The starting design is an antibody Fv modelled against large ribosomal subunit protein mL49 from Agaricomycetidae. All effects described here come from predicted structures, and real binding may differ.

Target sequence: MTKGSRALSTSPVLASTATGHPYSVPRNSRGSLPVYTDIRNAGTRHQTLIRNIDGDPNALVKDLTKALFSDLAHVRVQVTHHRHIVISGGRFKHKIVDWLKAKGF

Starting design, numbered sequentially along each chain: VH: QVQLQQPGAELVKPGASVKLSCKASGYTIADYFTNWVKQRPGQGLEWIGNVLPEEDMINYNEKFKNKATLTVDTSSSTAYMQLSSLTSDDSAFYYCVRSEGGYDWYWGQGTLVTVSA VL: EIVMTQAAPSVPVTPGESVSISCRSSKSLLDPDGGTDLNWFLQRPGQSPQLLIYRVSERHSGVPDRFSGSGSETAFTLRTSRVEAEDVGVYYCMQAYNDLITFGSGTKLELK

The Fv closes around the target's N41–T44 loop. Heavy-chain F33, W47 and N50 meet A42, while CDR-H3 hydrogen-bonds to the backbone of G43 and T44 and reaches H74, G89 and G90. CDR-L3 holds target N41 and A42. On either flank, acidic residues pair with target arginines: heavy-chain E54 with R91, and light-chain D31 and D33 with R45.

## Step 1: heavy-chain Y103T/light-chain D33N

This pair is predicted to weaken binding. In the starting design, the Y103 ring in CDR-H3 rests on target H74, G89 and G90, while D33 in CDR-L1 forms a salt bridge with R45. Threonine is much shorter than tyrosine and asparagine is uncharged, so either could be costly, but the variant has no reliable pose to inspect. The starting design remains the current lead.

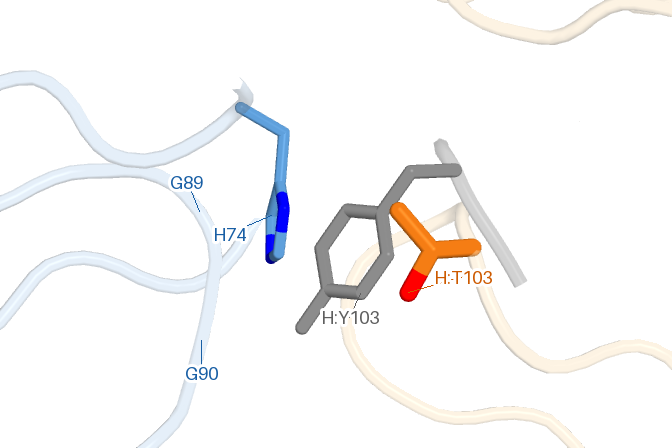
Heavy-chain Y103T near target H74, G89 and G90, with the old side chain gray, the new one orange and target residues blue. Here and below, any dashes link polar atoms that lie close in one sampled model; a bond that most other predictions lack is treated as absent in the text.

## Step 2: heavy-chain D31T

Predicted binding is essentially unchanged by D31T. This CDR-H1 residue hydrogen-bonds to target R91 through its backbone both before and after, which may be why its charge is dispensable. The mutation is not kept.

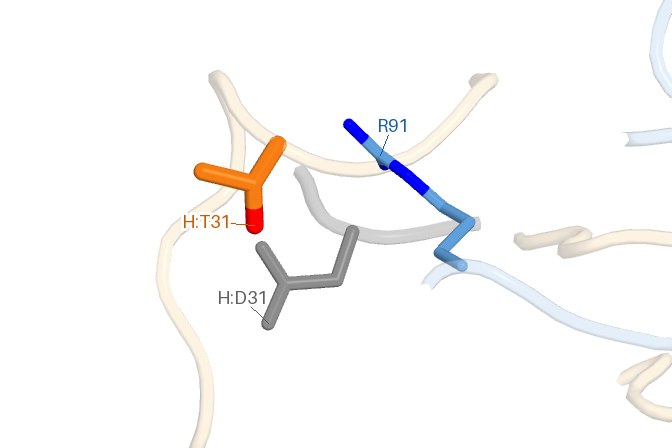
Heavy-chain D31T beside target R91.

## Step 3: heavy-chain D31Q/light-chain A96Q

Together, these two glutamines are predicted to weaken binding greatly. The small A96 in CDR-L3 sits against target N41 and T44, where a longer side chain may not fit. However, the model cannot place the variant with confidence, and a contribution from D31Q cannot be excluded. Both are dropped.

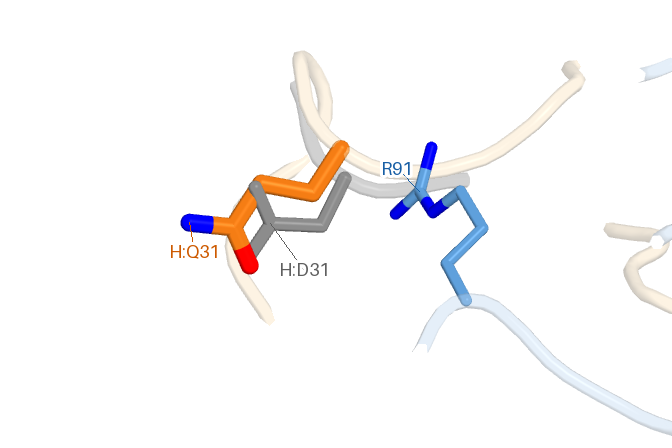
Heavy-chain D31Q near target R91, with the variant laid onto the earlier design's pose.

## Step 4: heavy-chain D31T/light-chain G34Y

The combination is predicted to strengthen binding. G34 in CDR-L1 has no lasting contact, whereas tyrosine lies against target R45 and Q47 and hydrogen-bonds to the T44 backbone. An aromatic ring suits the flat ends of arginine and glutamine side chains. Light-chain D37 gains a hydrogen bond to T44, although the D33 salt bridge to R45 is lost.

T31 keeps the backbone bond to target R91. Since D31T alone makes little difference, the tyrosine probably supplies the gain. Both mutations enter the current lead.

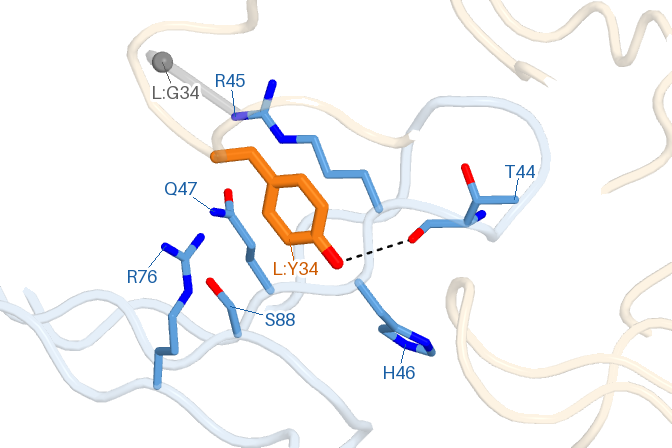
Light-chain G34Y near target T44, R45, Q47 and R76, with the old binder laid onto the new pose.

## Step 5: light-chain Y54F

Y54F leaves predicted binding about where it was. This framework tyrosine only grazes target H74, and phenylalanine makes no consistent contact, so the hydroxyl seems to matter little. The current lead keeps Y54.

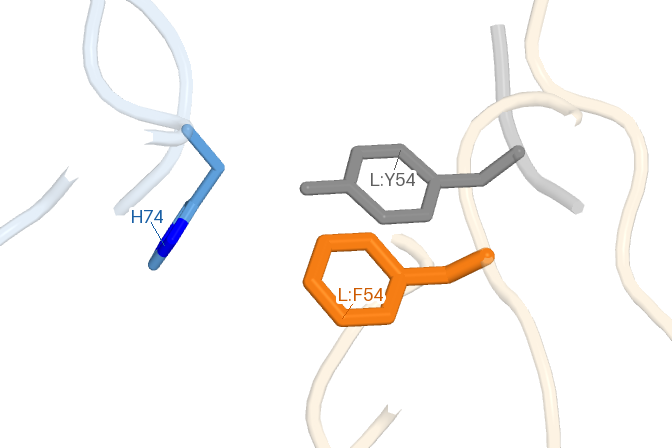
Light-chain Y54F beside target H74.

## Step 6: heavy-chain G102D

G102D is predicted to strengthen binding by a large margin. Glycine and aspartate make the same backbone hydrogen bond from CDR-H3 to target T44, and the contact changes appear elsewhere. Heavy-chain E100 gains a hydrogen bond to H46 and contact with G90, and T31 trades its backbone bond to R91 for side-chain packing, while Y103 lets go of G89 and G90.

Replacing a flexible glycine may settle the loop into a better shape, though direct contacts do not explain the size of the gain. D102 joins the current lead.

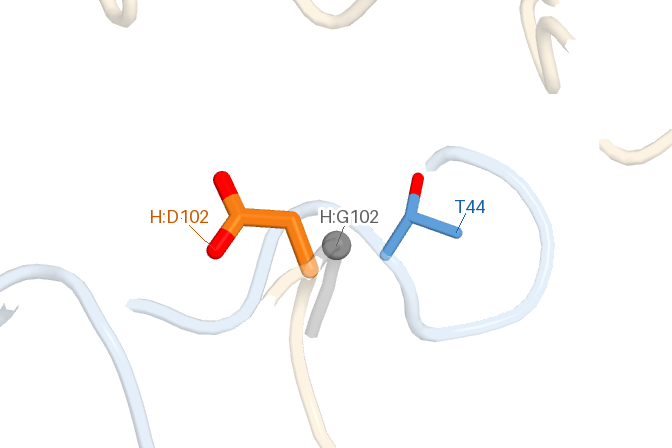
Heavy-chain G102D beside target T44.

## Step 7: heavy-chain Y103W/light-chain Y97D

These mutations are predicted to weaken binding sharply. Y103 rests on target H74, but tryptophan lies against H46, G89 and G90 instead. In CDR-L3, D97 forms a hydrogen bond to N41, which tyrosine only brushes. Meanwhile, heavy-chain E100 loses its bond to H46 and F33 loses contact with A42. The new contacts may come at the expense of better ones, and neither mutation is kept.

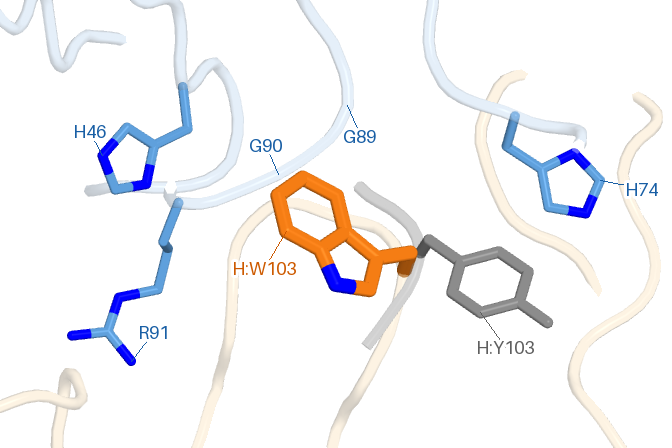
Heavy-chain Y103W among target H46, H74, G89 and G90.

## Step 8: light-chain Y34L/A96F

A large loss of binding is predicted for Y34L/A96F. In the current lead, Y34 covers target R45 and Q47 and makes a backbone hydrogen bond with R76, while A96 fits against N41 and T44. Leucine lacks the flat ring, and phenylalanine may crowd the target loop. With no dependable pose, both explanations remain tentative, and the pair is discarded.

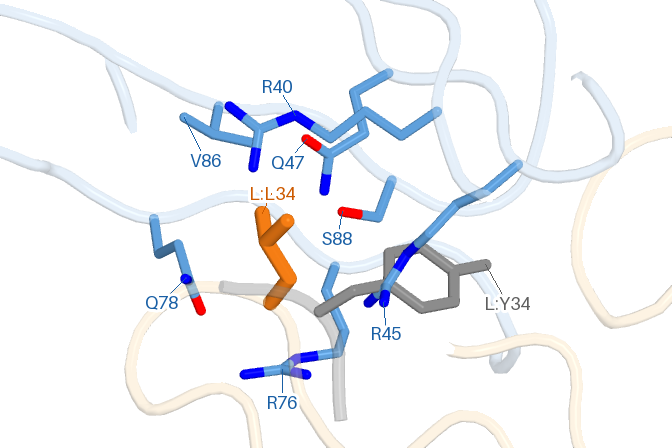
Light-chain Y34L near target R45, Q47 and R76.

## Step 9: heavy-chain E54D

Shortening this CDR-H2 side chain has no clear effect on predicted binding. Aspartate preserves the salt bridge to target R91, and neighbouring heavy-chain E55 adds another. Extra charge pairing here apparently offers little, so E54 stays.

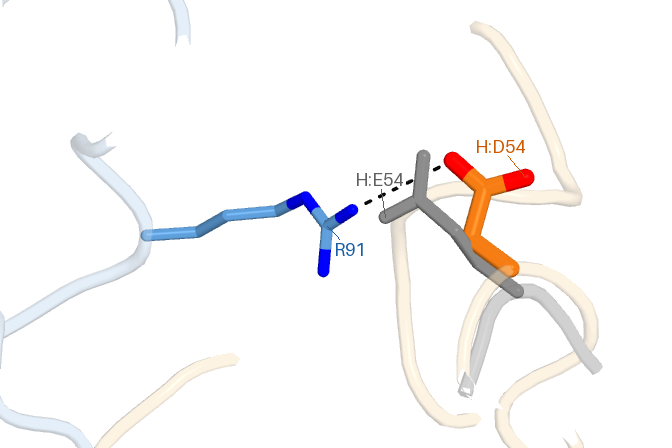
Heavy-chain E54D beside target R91.

## Step 10: light-chain Y34S

On its own, Y34S is predicted to weaken binding severely. Serine still touches target R45 but loses the contact with Q47 and the bond to R76. Across the interface, heavy-chain E100 comes away from G90 and R91. This single mutation supports the idea that the broad tyrosine side chain helps seat the Fv, and Y34 is retained.

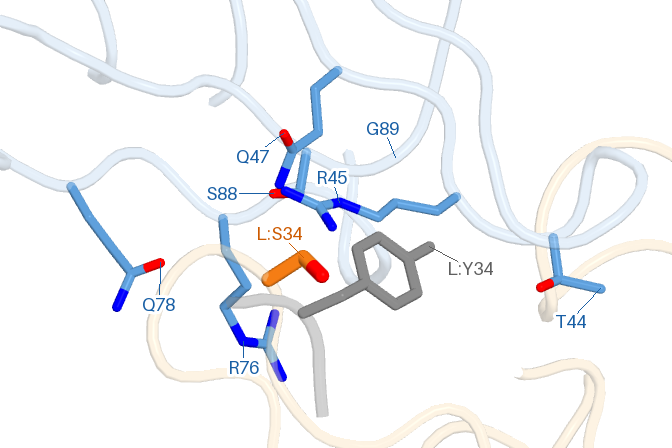
Light-chain Y34S near target R45, Q47 and R76.

## Step 11: light-chain D33W/R55Q

With D33W/R55Q, predicted binding falls steeply. By now D33 only skims target R45 and Q47, and tryptophan reaches a different patch at T80 and H81. R55 in CDR-L2 hydrogen-bonds to the H74 backbone despite lying near the like-charged R76, whereas glutamine makes no stable contact. Any relief of repulsion seems outweighed by the lost bond, the added bulk or both. The current lead is unchanged.

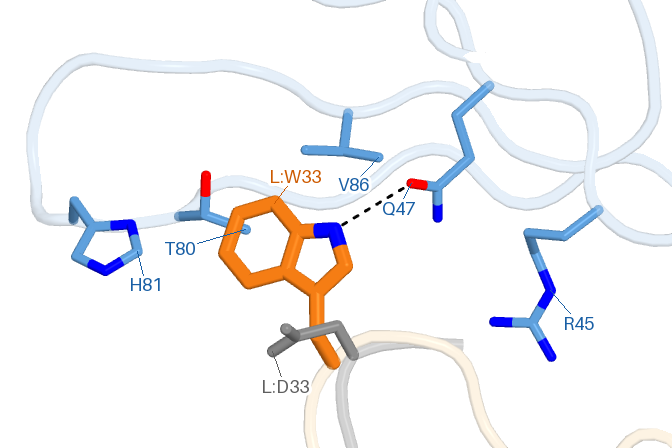
Light-chain D33W near target R45, Q47, T80 and H81.

## Step 12: heavy-chain E100Q/G101L

This CDR-H3 pair is predicted to weaken binding substantially. E100 hydrogen-bonds to target H46 and the R91 backbone and lies against G90, while glutamine keeps only contact with R91. L101 preserves glycine's backbone bond to G43 and also touches H46 and G90. Leucine may displace its neighbour, or the neutral amide may hold less well than the carboxylate. Neither mutation goes forward.

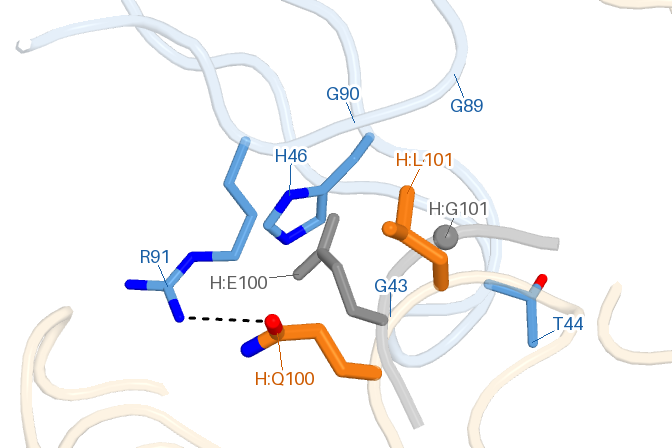
Heavy-chain E100Q/G101L among target G43, H46, G90 and R91.

## Step 13: heavy-chain N50L/light-chain Y34Q

Much weaker binding is predicted for this variant. N50 in CDR-H2 hydrogen-bonds to the target A42 backbone, which a leucine side chain cannot do, and Y34Q removes the ring from R45 and Q47. No trustworthy pose emerges to help separate the two effects. The current lead keeps both residues.

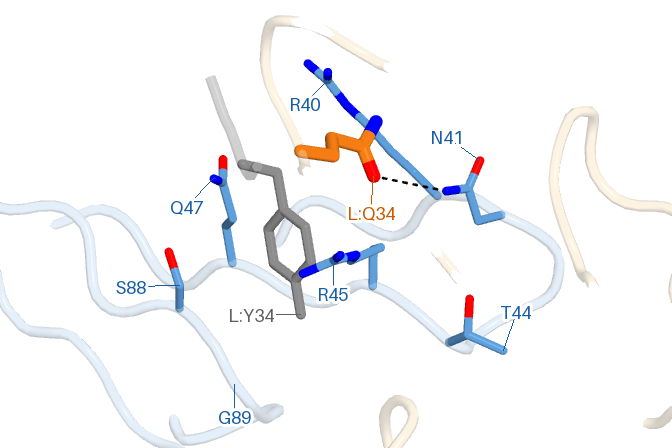
Light-chain Y34Q near target T44, R45 and Q47.

## Step 14: heavy-chain E54G/light-chain Y97L

The two mutations are predicted to strengthen binding. Glycine gives up the E54 salt bridge to target R91, and leucine, like tyrosine, hardly meets N41. The only added contact is heavy-chain D102 against T44. These changes do not clearly explain the gain or assign it to either mutation, but the salt bridge appears expendable. Both are carried into the current lead.

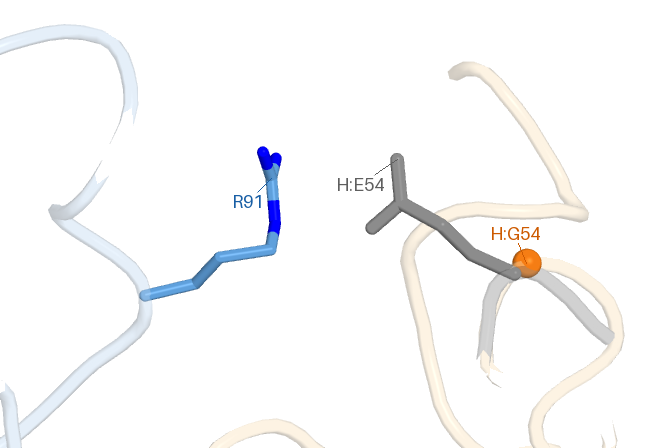
Heavy-chain E54G near target R91.

## Step 15: heavy-chain F33P/light-chain N98K

F33P/N98K is predicted to weaken binding heavily. F33 in CDR-H1 spans target I39, A42 and G43, while proline touches only G43. N98 in CDR-L3 makes a backbone hydrogen bond with N41, which fades to a glancing contact with lysine. Heavy-chain W47 also leaves A42. The pocket around the target loop probably loosens, and the pair is not kept.

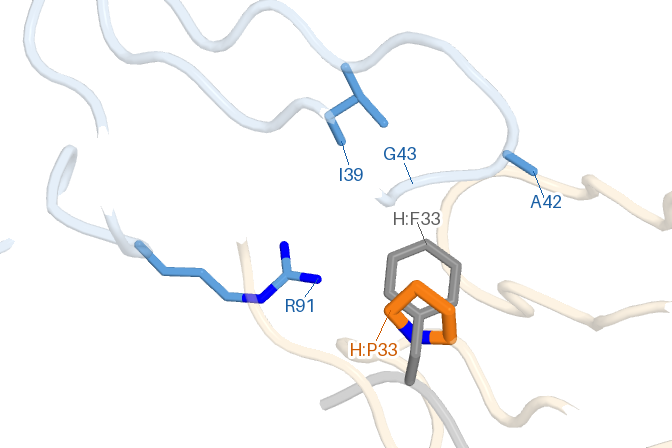
Heavy-chain F33P near target I39, A42 and G43.

## Step 16: heavy-chain T31Q/light-chain D37L

Here the two mutations are predicted to weaken binding considerably. In the current lead, T31 engages target R91 through both backbone and side chain, but glutamine retains only the backbone bond. D37 in CDR-L1 just reaches T44, while leucine presses on the polar N41. Heavy-chain F33 loses A42 and E100 loses H46, suggesting a wider shift that either mutation could cause. Both are dropped.

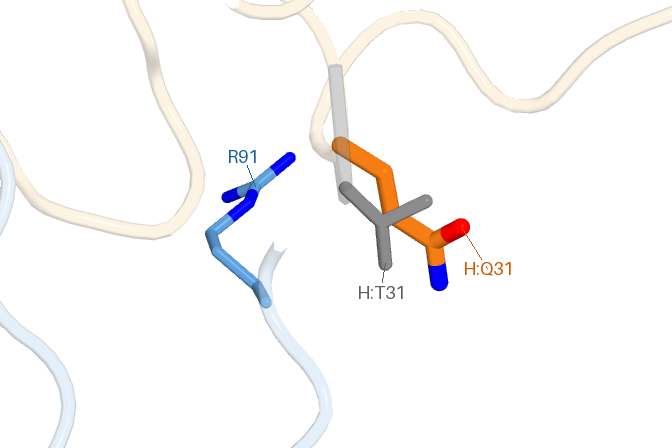
Heavy-chain T31Q beside target R91.

## Step 17: heavy-chain D102Y/light-chain N98D

Predicted binding holds roughly level with D102Y/N98D. Tyrosine keeps the backbone bond to target T44, adds a hydrogen bond to the H74 backbone and lies against H74, S88 and G89. However, D98 loses the bond to N41, and light-chain D33 and R55 lose theirs to Q47 and H74. Gains and losses may cancel, and the current lead stands.

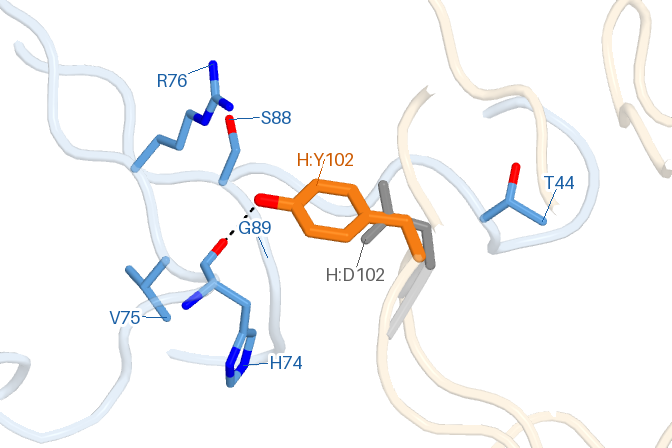
Heavy-chain D102Y among target T44, H74, S88 and G89.

## Final design

The best design comes from step 14 and carries heavy-chain D31T/E54G/G102D and light-chain G34Y/Y97L. Its interface is modelled with confidence, and it is predicted to bind much more strongly than the starting design.

Final sequence: VH: QVQLQQPGAELVKPGASVKLSCKASGYTIATYFTNWVKQRPGQGLEWIGNVLPGEDMINYNEKFKNKATLTVDTSSSTAYMQLSSLTSDDSAFYYCVRSEGDYDWYWGQGTLVTVSA VL: EIVMTQAAPSVPVTPGESVSISCRSSKSLLDPDYGTDLNWFLQRPGQSPQLLIYRVSERHSGVPDRFSGSGSETAFTLRTSRVEAEDVGVYYCMQALNDLITFGSGTKLELK

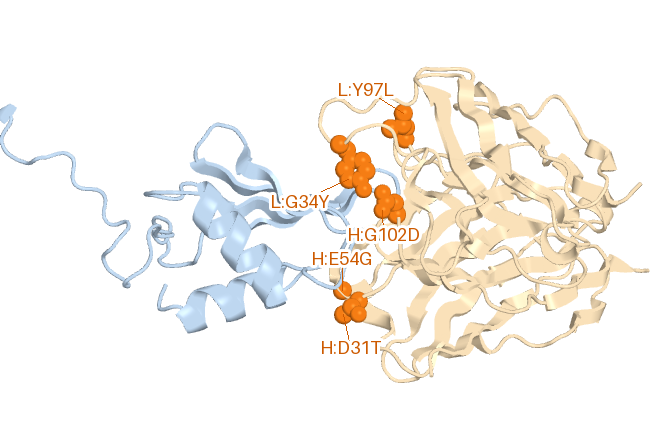
The whole final complex, with the target pale blue, the binder pale orange and side chains that differ from the start as orange spheres.

## What this target wants

The predictions favor a close-fitting pocket around target N41–T44. It is built from aromatic heavy-chain F33 and W47, a hydrogen-bonding N50, backbone bonds from heavy-chain positions 101 and 102, and a small light-chain A96 alongside N98 and D99.

On one flank, they favor tyrosine at light-chain 34 over target R45 and Q47, with light-chain R55 reaching the H74 backbone and heavy-chain Y103 resting on H74. On the other, they favor heavy-chain E100 against target H46, G90 and R91, with a compact T31 beside R91. Aspartate is preferred to glycine at heavy-chain 102, though tyrosine is tolerated there alongside light-chain N98D, so charge may not be the reason. Heavy-chain 54 need not be acidic.

The clearest change to avoid is trimming light-chain Y34 to serine. Paired mutations also argue, less directly, against bulk at light-chain 96 or heavy-chain 101 and against replacing heavy-chain F33, N50, E100 or Y103. Extra contacts and salt bridges do not reliably improve predicted binding, especially when the hold on the central loop or H46 slips.